# Shaping a minibinder against an acyl-CoA thioester hydrolase

An arginine sits on a loop of our target, an acyl-CoA thioester hydrolase from Alteromonadaceae, and acidic side chains from a 91-residue minibinder gather around it. We change the binder a few residues at a time, comparing each mutant with the working design, the best one so far. Structures and binding effects all come from computation, with nothing measured experimentally.

Target sequence: MPDSSPWQYPAPFVVSWKIQEQDIDHYQHVNNVAYLSQQENVAWQHSQSLGLSFEDYKALDRAMVIVRHELDYVKPAFREDELLCATWIVACDGRLQLTREFQYIRANTGETLYRGKTRFICVKLSSGQPARMPRPFAEVYQGAVIPATQGQ

Starting binder: MKNRIYKVEYSYYEDGELQTKEIESDDLTEFLGDILDAINDLETLLRNADELGMSEEERELAREQVKKLQEVFMEYFEEWLKEEGLSMDRN

The two are predicted to dock like this:
């Protein structure tokens, strides 16, 4: 069977999102902040599925903080739409940097509504100063980097 | 494209003997990562200081070298941010 997947990369981590009234702006479309907030939800669920937790980061005095977003609002979403929200880890140096990509599709049509690319760096939670990723987290994230992006 | 070599030296005691290491790279990203590795190793040494029987002199050197490496890291990290077109909110 040929690959007819709507996803930009194989093996996405996917979270379903039903659009509700609180997600809608005055123009009756999903507001841009809601798309971004959903990135956090999807990213955390993905990390948890890999065995990583907030408590582990806190115990090691570490956090991943965002230094750049690149977002494309491709098509509007409306109340009652169901979105499938995907993320991939596309790069991780195992020391300081992690990069994720995101793609949201409308579940019933497969059309892309939103894309995101977000760069993170590791810092000490206590000071905000850059710091090395905890080794258990570095190993998990590096192992999760998808093969398709290693030459990009 | 810059033709630069980045270097820093640091020292610590291992089994009572003074060790001196050099971090050197022509790649700023790699240099920063190498410094982070060194800081992590020194901090690990300090966490295990009681088990290792480290004297106060040995502990103080390790703490001073962590501080030195952190300062060097921040100088080059700020350069790296500019080269990448990034900034960090410090408020």
């Amino acid at each position: 069977m040929p690959d007819s997947s709507p996803w930009q990369y194989p093996a996405p981590f996917v979270v379903s999102w039903k659009i509700q009234e609180q997600d809608i702006d005055h123009y009756q479309h999903v507001n841009n902040v809601a798309y971004l907030s959903q990135q956090e939800n999807v990213a955390w669920q993905h990390s948890q599925s890999l065995g990583l937790s907030f408590e582990d980061y806190k115990a090691l005095d570490r956090a991943m903080v965002i230094v750049r977003h690149e977002l494309d609002y491709v098509k509007p979403a409306f109340r009652e739409d169901e979105l499938l929200c995907a993320t991939w880890i596309v790069a991780c140096d195992g020391r300081l940097q992690l990069t994720r990509e995101f793609q949201y599709i409308r579940a019933n049509t497969g059309e892309t509504l939103y894309r995101g690319k977000t760069r993170f760096i590791c810092v000490k939670l206590s000071s905000g100063q850059p710091a090395r990723m905890p080794r258990p987290f570095a190993e998990v994230y590096q192992g999760a980097v998808i093969p398709a992006t290693q030459g990009q | 494209m810059k033709n630069r070599i980045y270097k820093v030296e640091y020292s610590y005691y291992e089994d009572g003997e003074l060790q001196t290491k050099e971090i050197e790279s022509d790649d700023l990203t790699e240099f920063l990562g190498d410094i982070l590795d060194a800081i992590n190793d020194l901090e690990t040494l300090l966490r295990n200081a009681d088990e290792l029987g480290m004297s106060e002199e040995e502990r103080e050197l390790a703490r001073e070298q962590v501080k030195k490496l952190q300062e060097v890291f921040m100088e080059y990290f700020e350069e790296w941010l500019k080269e990448e077109g990034l900034s960090m909110d410090r408020n």

That arginine is the target's R95. The binder's first helix faces it, along with target L96, K124 and R132. The second helix lies against target Q97, R119, I121 and P130, and the loop that follows reaches the strand bearing V67 and R68. Every mutation below is in the binder.

## 1. What does E30→D + E84→K do?

E30, in the first helix, forms a salt bridge with target R95, and E84, in the second, forms one with R119. The modelled interface deteriorates. The shorter D30 only grazes R95 here, while K84 has faint contact with R68 and R119. Placing a positive charge near arginines is a plausible cost, though either mutation could contribute.

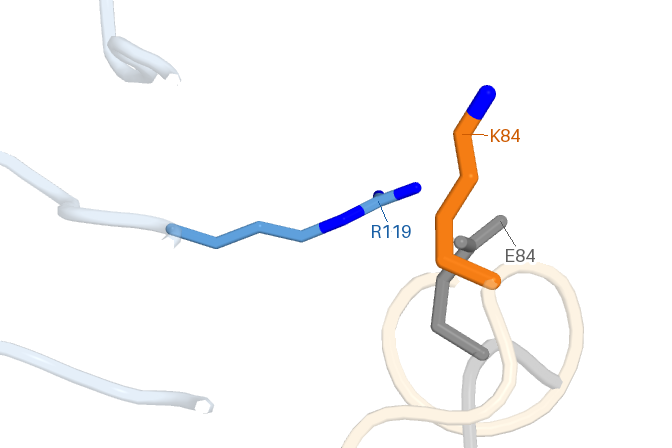
E84→K beside target R119, with the old side chain gray, the new one orange and target residues blue, as in all the close-ups. Each close-up shows one of several predicted models, with close polar atoms joined by dashes; the discussion ignores those that don't recur across predictions.

## 2. How does G33→L + N40→L + D41→Q fare?

Along the first helix, G33 hardly reaches target R95, N40 rests against R132, and D41 pairs with R135. The combination is predicted to be tolerated, with no clear gain, so we keep the starting design. L33 lies against R95 and L96, L40 still meets R132, and Q41 loses hold of the target. Added packing may offset the lost salt bridge.

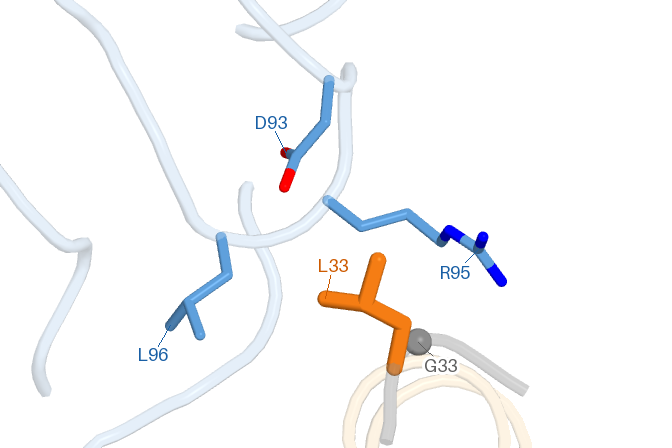
G33→L with target D93, R95 and L96.

## 3. What about Y6→F + G33→L + G85→N?

Y6, in the binder's first strand, makes no lasting target contact. G33 skims R95, and G85, in the loop after the second helix, skims R68. This mutant is predicted to stabilize the complex and becomes the working design, with all three mutations carried forward.

L33 nestles against target D93, R95 and L96, N85 makes a backbone hydrogen bond to R68, and F6 stays off the interface. Both glycines probably left useful space unfilled, but we cannot divide the credit.

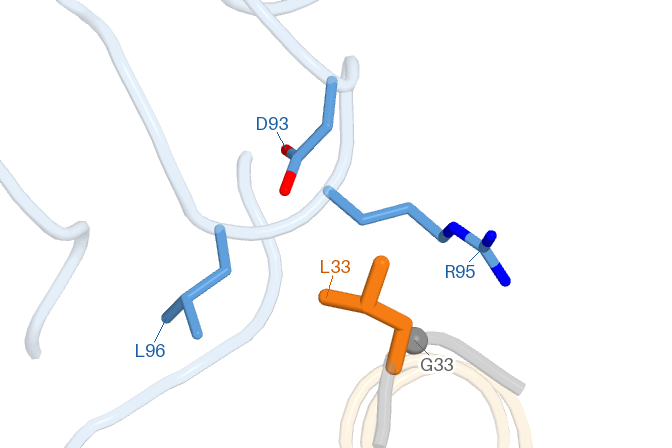
G33→L beside target D93, R95 and L96.

## 4. What happens with E43→N + E84→L?

These glutamates form salt bridges, E43 from the first helix to target K124 and E84 to R119. The pair is predicted to be severely damaging. The binder docks differently, with N43 out of contact and L84 against Q97 and R119. Charge pairs in separate parts of the interface may help fix the binder's orientation.

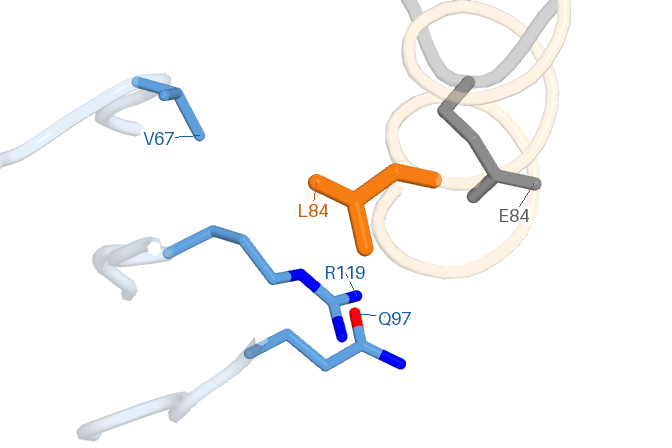
E84→L with target V67, Q97 and R119.

## 5. Where does E30→R + F77→Y + E84→Y lead?

E30 and E84 pair with target R95 and R119, while F77, in the second helix, covers I121 and P130. The modelled interface deteriorates as the binder shifts. R30 loses contact, and Y77 keeps the same partners. Y84 meets V67, Q97 and R119, with a backbone hydrogen bond to the last, but binder N85 and L86 lose their hold on R68. The new packing apparently cannot repay the lost salt bridges and loop contacts.

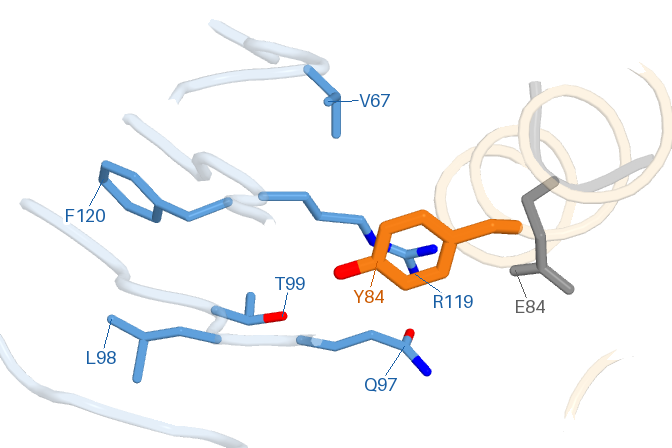
E84→Y among target residues including V67, Q97 and R119.

## 6. What comes of E43→D + E84→M + S87→R?

E43 and E84 pair with target K124 and R119, and S87, in the loop, hydrogen-bonds to V67, backbone to backbone. The mutations are predicted to destabilize the complex greatly. In a displaced binder, D43 scarcely reaches K124 and R87 leaves the target. M84 keeps packing and a backbone hydrogen bond at R119, but has no charge to offer. Weakening several anchors together is the likely cause.

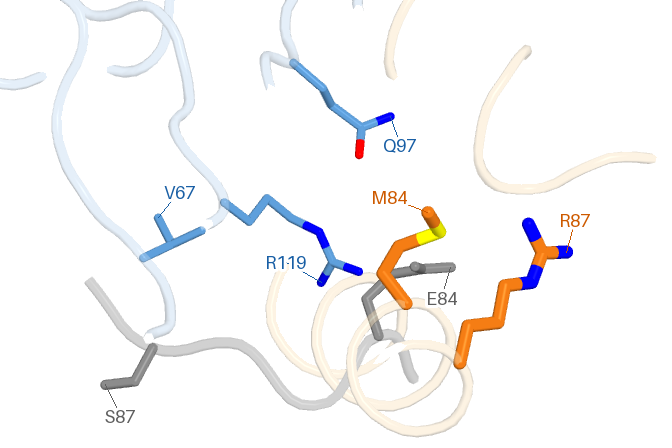
E84→M and S87→R with target V67, Q97 and R119.

## 7. How does the complex respond to M74→L + W80→S + M88→S?

In the second helix, M74 touches target P130 and W80 lies against Q97, while the loop's M88 meets I121. The modelled interface deteriorates sharply, and the binder takes up another position. S80 hydrogen-bonds to Q97, but L74 and S88 find no stable partner. A small polar side chain probably cannot replace so much nonpolar surface.

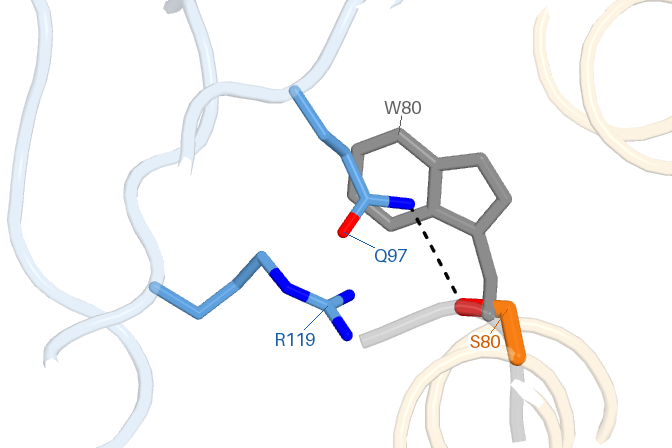
W80→S near target Q97 and R119, with the old binder overlaid on the new pose.

## 8. What follows from E30→D + F73→N + N85→I?

E30 pairs with target R95, F73 in the second helix rests on P130, and N85 has its backbone hydrogen bond to R68. The prediction is that this set is highly damaging. N73 leaves P130, I85 touches R68 without the hydrogen bond, and the binder slides, taking D34 from R95 to R132. D30 keeps its salt bridge this time, which points suspicion toward the other two mutations.

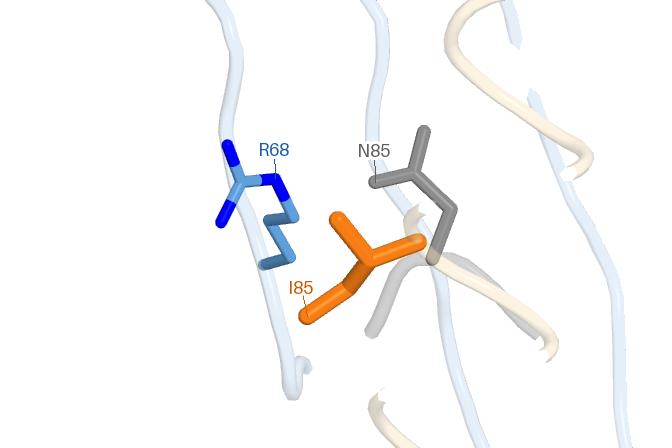
N85→I near target R68, with the old binder overlaid on the new pose.

## 9. What is the effect of E30→K + L86→F?

E30 bridges to target R95, and the loop's L86 fits against V67, R68 and R119. Together the mutations are predicted to destabilize the complex. Neither new side chain holds the target, and binder N85, S87 and M88 lose contacts too. R95 presumably repels the lysine, while the rigid ring may fit poorly where leucine sat.

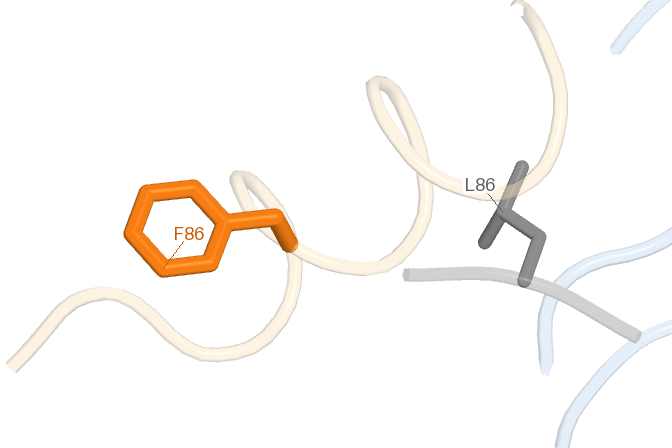
L86→F, with the old binder overlaid on the new pose and no target residue near enough to draw.

## 10. What do we get from L33→E + S87→Y?

L33 sits against target D93, R95 and L96, and S87 pairs with the backbone of V67. The modelled interface deteriorates badly. E33 touches R95 and makes a backbone hydrogen bond to it, but brings its negative charge close to D93, and binder E30 loses its salt bridge. Y87 merely brushes I66 and V67. Repulsion and the missing bond to V67 may both count: a nearby arginine does not make every position suitable for an acid.

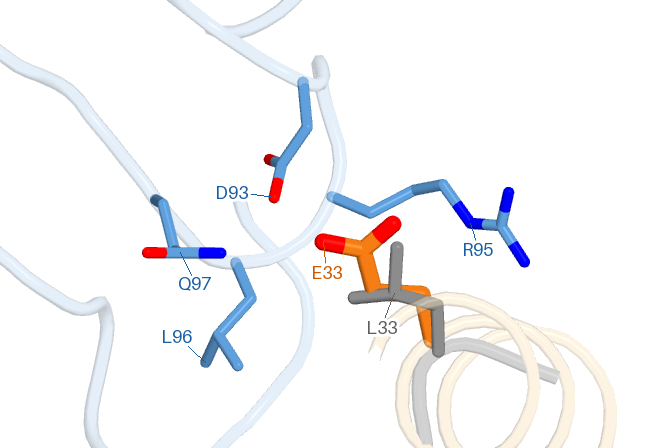
L33→E with target D93, R95, L96 and Q97.

## 11. How does E30→D + D34→Y + L86→Q turn out?

E30 and D34, a helical turn apart, both pair with target R95, while L86 meets V67, R68 and R119. A large destabilization of the complex is predicted. D30 retains its bridge, but Y34 only grazes R132 and Q86 comes away. As the binder moves, its D37 also loses the bridge to R95. The acidic cluster and the loop's leucine may both help hold it in register.

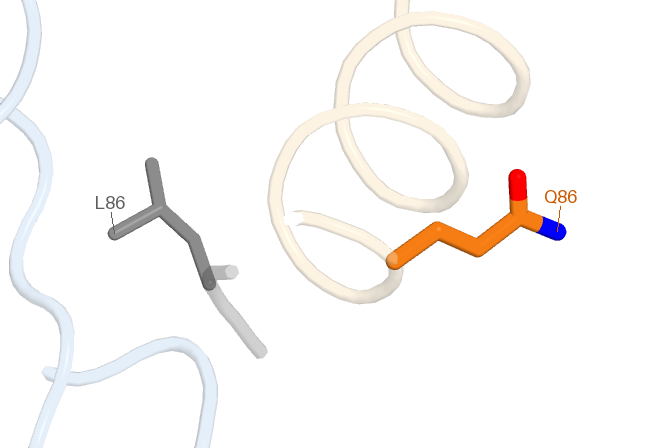
L86→Q, with the old binder overlaid on the new pose and no target residue within drawing range.

## 12. What does F73→M + F77→Y + L86→E bring?

Both phenylalanines touch target P130, with F77 also on I121, and L86 lies by V67, R68 and R119. This mutant is predicted to be damaging. M73 and Y77 preserve their contacts, but E86 finds no partner despite the arginines. Binder E84, N85 and S87 lose their polar links as well, suggesting that leucine's nonpolar fit helps seat the whole loop.

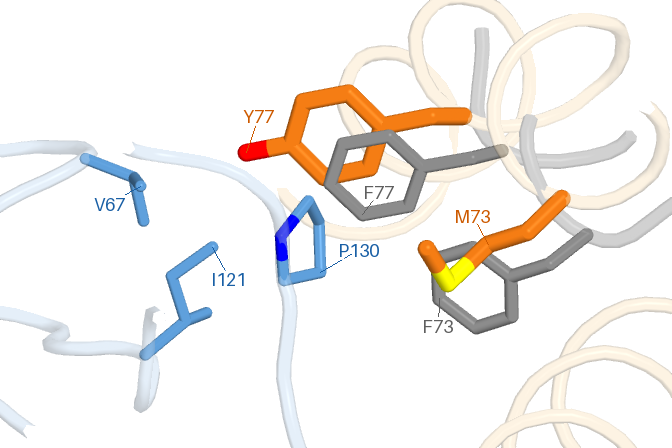
F77→Y and F73→M with target V67, I121 and P130.

## 13. What happens under E83→Q + S87→T?

E83, in the second helix, has no regular target partner, and S87 bonds to the backbone of V67. The modelled interface is about as good as before, and the working design stands. Q83 remains uninvolved, and T87 keeps the backbone bond. Threonine is probably small enough to leave the local geometry intact.

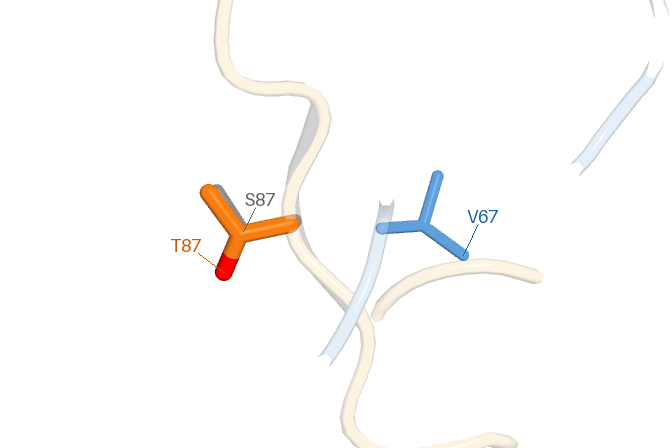
S87→T beside target V67.

## 14. What is the result of D34→Q + W80→N?

D34 pairs with target R95, and W80 lays its ring against Q97. These mutations are predicted to destabilize the complex strongly. Q34 only brushes R132, and N80 hardly reaches Q97 and R119. The binder shifts, its L36 leaving L96 and its D37 losing the bridge to R95. Neutral amides seem to replace neither the charge nor the broad ring.

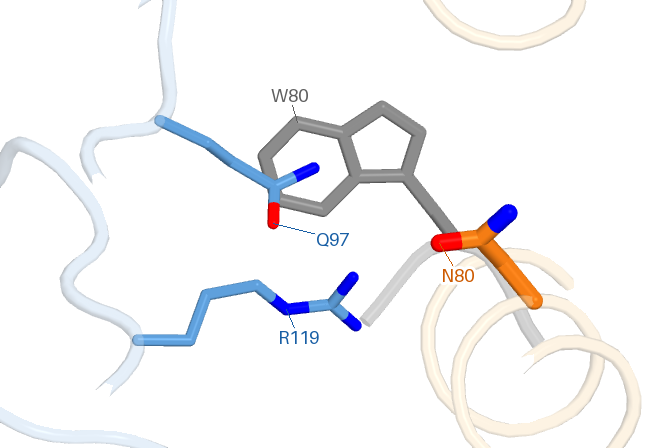
W80→N near target Q97 and R119, with the old binder overlaid on the new pose.

## 15. Where does Q70→M + M88→Y take us?

Q70, in the second helix, lightly touches target K124 and Q129, and M88 rests on I121. The modelled interface improves, and both mutations enter the working design. Y88 spans I121 and P130 and hydrogen-bonds to the backbone of G128, while M70 only skims Q129 and P130. A ring for the nonpolar patch with a hydroxyl for its rim is the likelier explanation, although tyrosine is not tested alone.

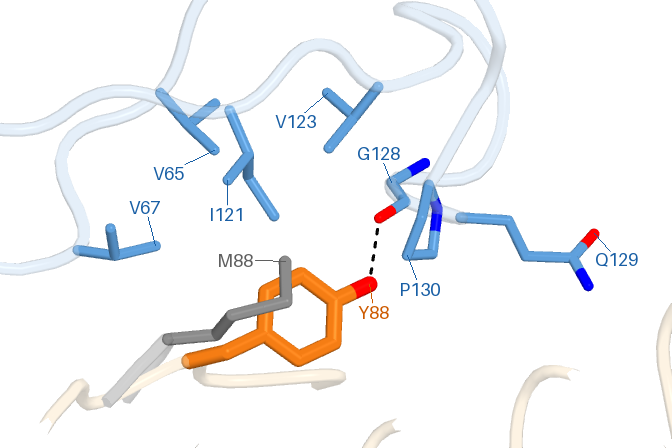
M88→Y among target residues including I121, G128 and P130.

## 16. How does L36→M + N85→Y play out?

L36, in the first helix, fits against target L96, A131 and R132, while N85 touches R68 and makes a backbone hydrogen bond to it. The pair is predicted to be very damaging. The binder adopts a different placement, with M36 against Q129 and Y85 touching R68 without that bond. Leucine's branched shape may suit its niche better than flexible methionine, but the loop mutation could be as much to blame.

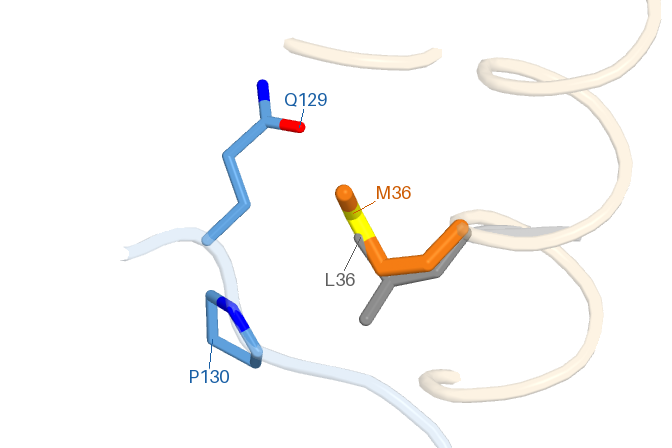
L36→M near target Q129 and P130, with the old binder overlaid on the new pose.

## 17. What becomes of L33→I + N40→W + N85→Y?

L33 meets target D93, R95 and L96, N40 leans on R132, and N85 holds R68. The modelled interface deteriorates steeply. I33 keeps R95 and L96, and W40 reaches R132 and P134. Y85 lies against V67, R68 and R119, with hydrogen bonds involving R68 and Q97. These contacts hardly explain the result, but the binder also shifts, pulling its L86 off R68 and R119 and its Y88 off I121. The larger rings may gain contacts at their neighbours' expense.

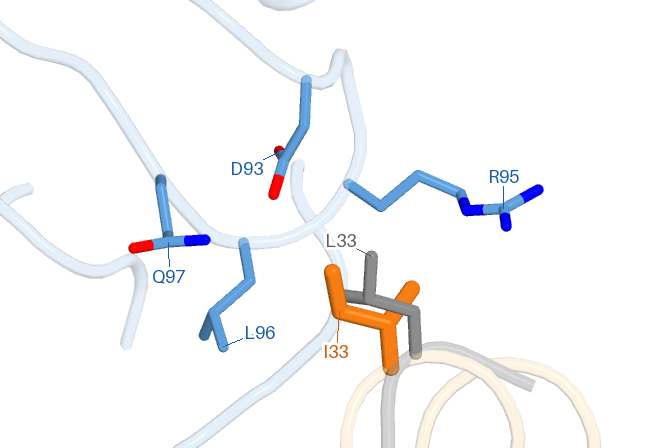
L33→I with target D93, R95, L96 and Q97.

## What does this target want from a binder?

The best design is mutant 15, carrying Y6→F + G33→L + Q70→M + G85→N + M88→Y. It is predicted to be far better than the start, and its interface is modelled with confidence.

Final binder: MKNRIFKVEYSYYEDGELQTKEIESDDLTEFLLDILDAINDLETLLRNADELGMSEEERELAREQVKKLMEVFMEYFEEWLKEENLSYDRN

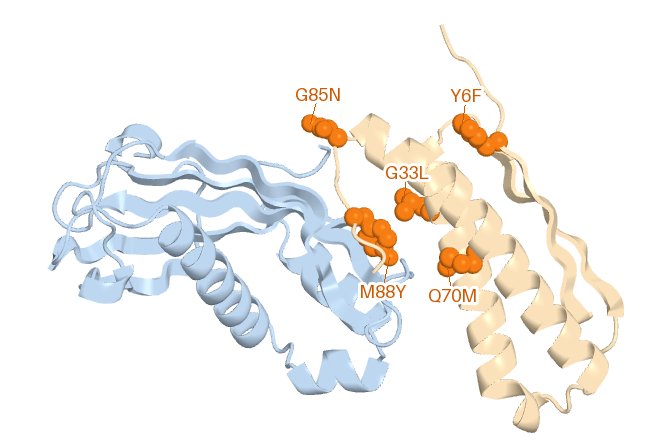
The final complex, with the target pale blue, the binder pale orange and side chains that differ from the start as orange spheres.

Since mutations always come in groups, advice on single positions is inference. The predictions favor acids facing the target's basic residues: binder E30, D34 and D37 around R95, with D37 also reaching R132, E43 at K124, and E84 at R119. Among these they favor leucines at 33 and 36, against target L96 and its neighbours.

The target's I121 and P130 appear to want large nonpolar or aromatic side chains, supplied by binder F73, M74, F77 and Y88, with the tyrosine also bonding to G128. Binder W80 covers target Q97. Along the target's V67 and R68, the predictions favor asparagine at 85, leucine at 86, and serine or threonine at 87 to keep the backbone pairing.

They disfavor positive charge at binder 30 or 84, removing the acid at 34 or 84, an acid at 33 beside target D93, small polar replacements for F73 or W80, and bulky residues at 85 or 87. Above all, they favor additions that leave the existing contacts in place.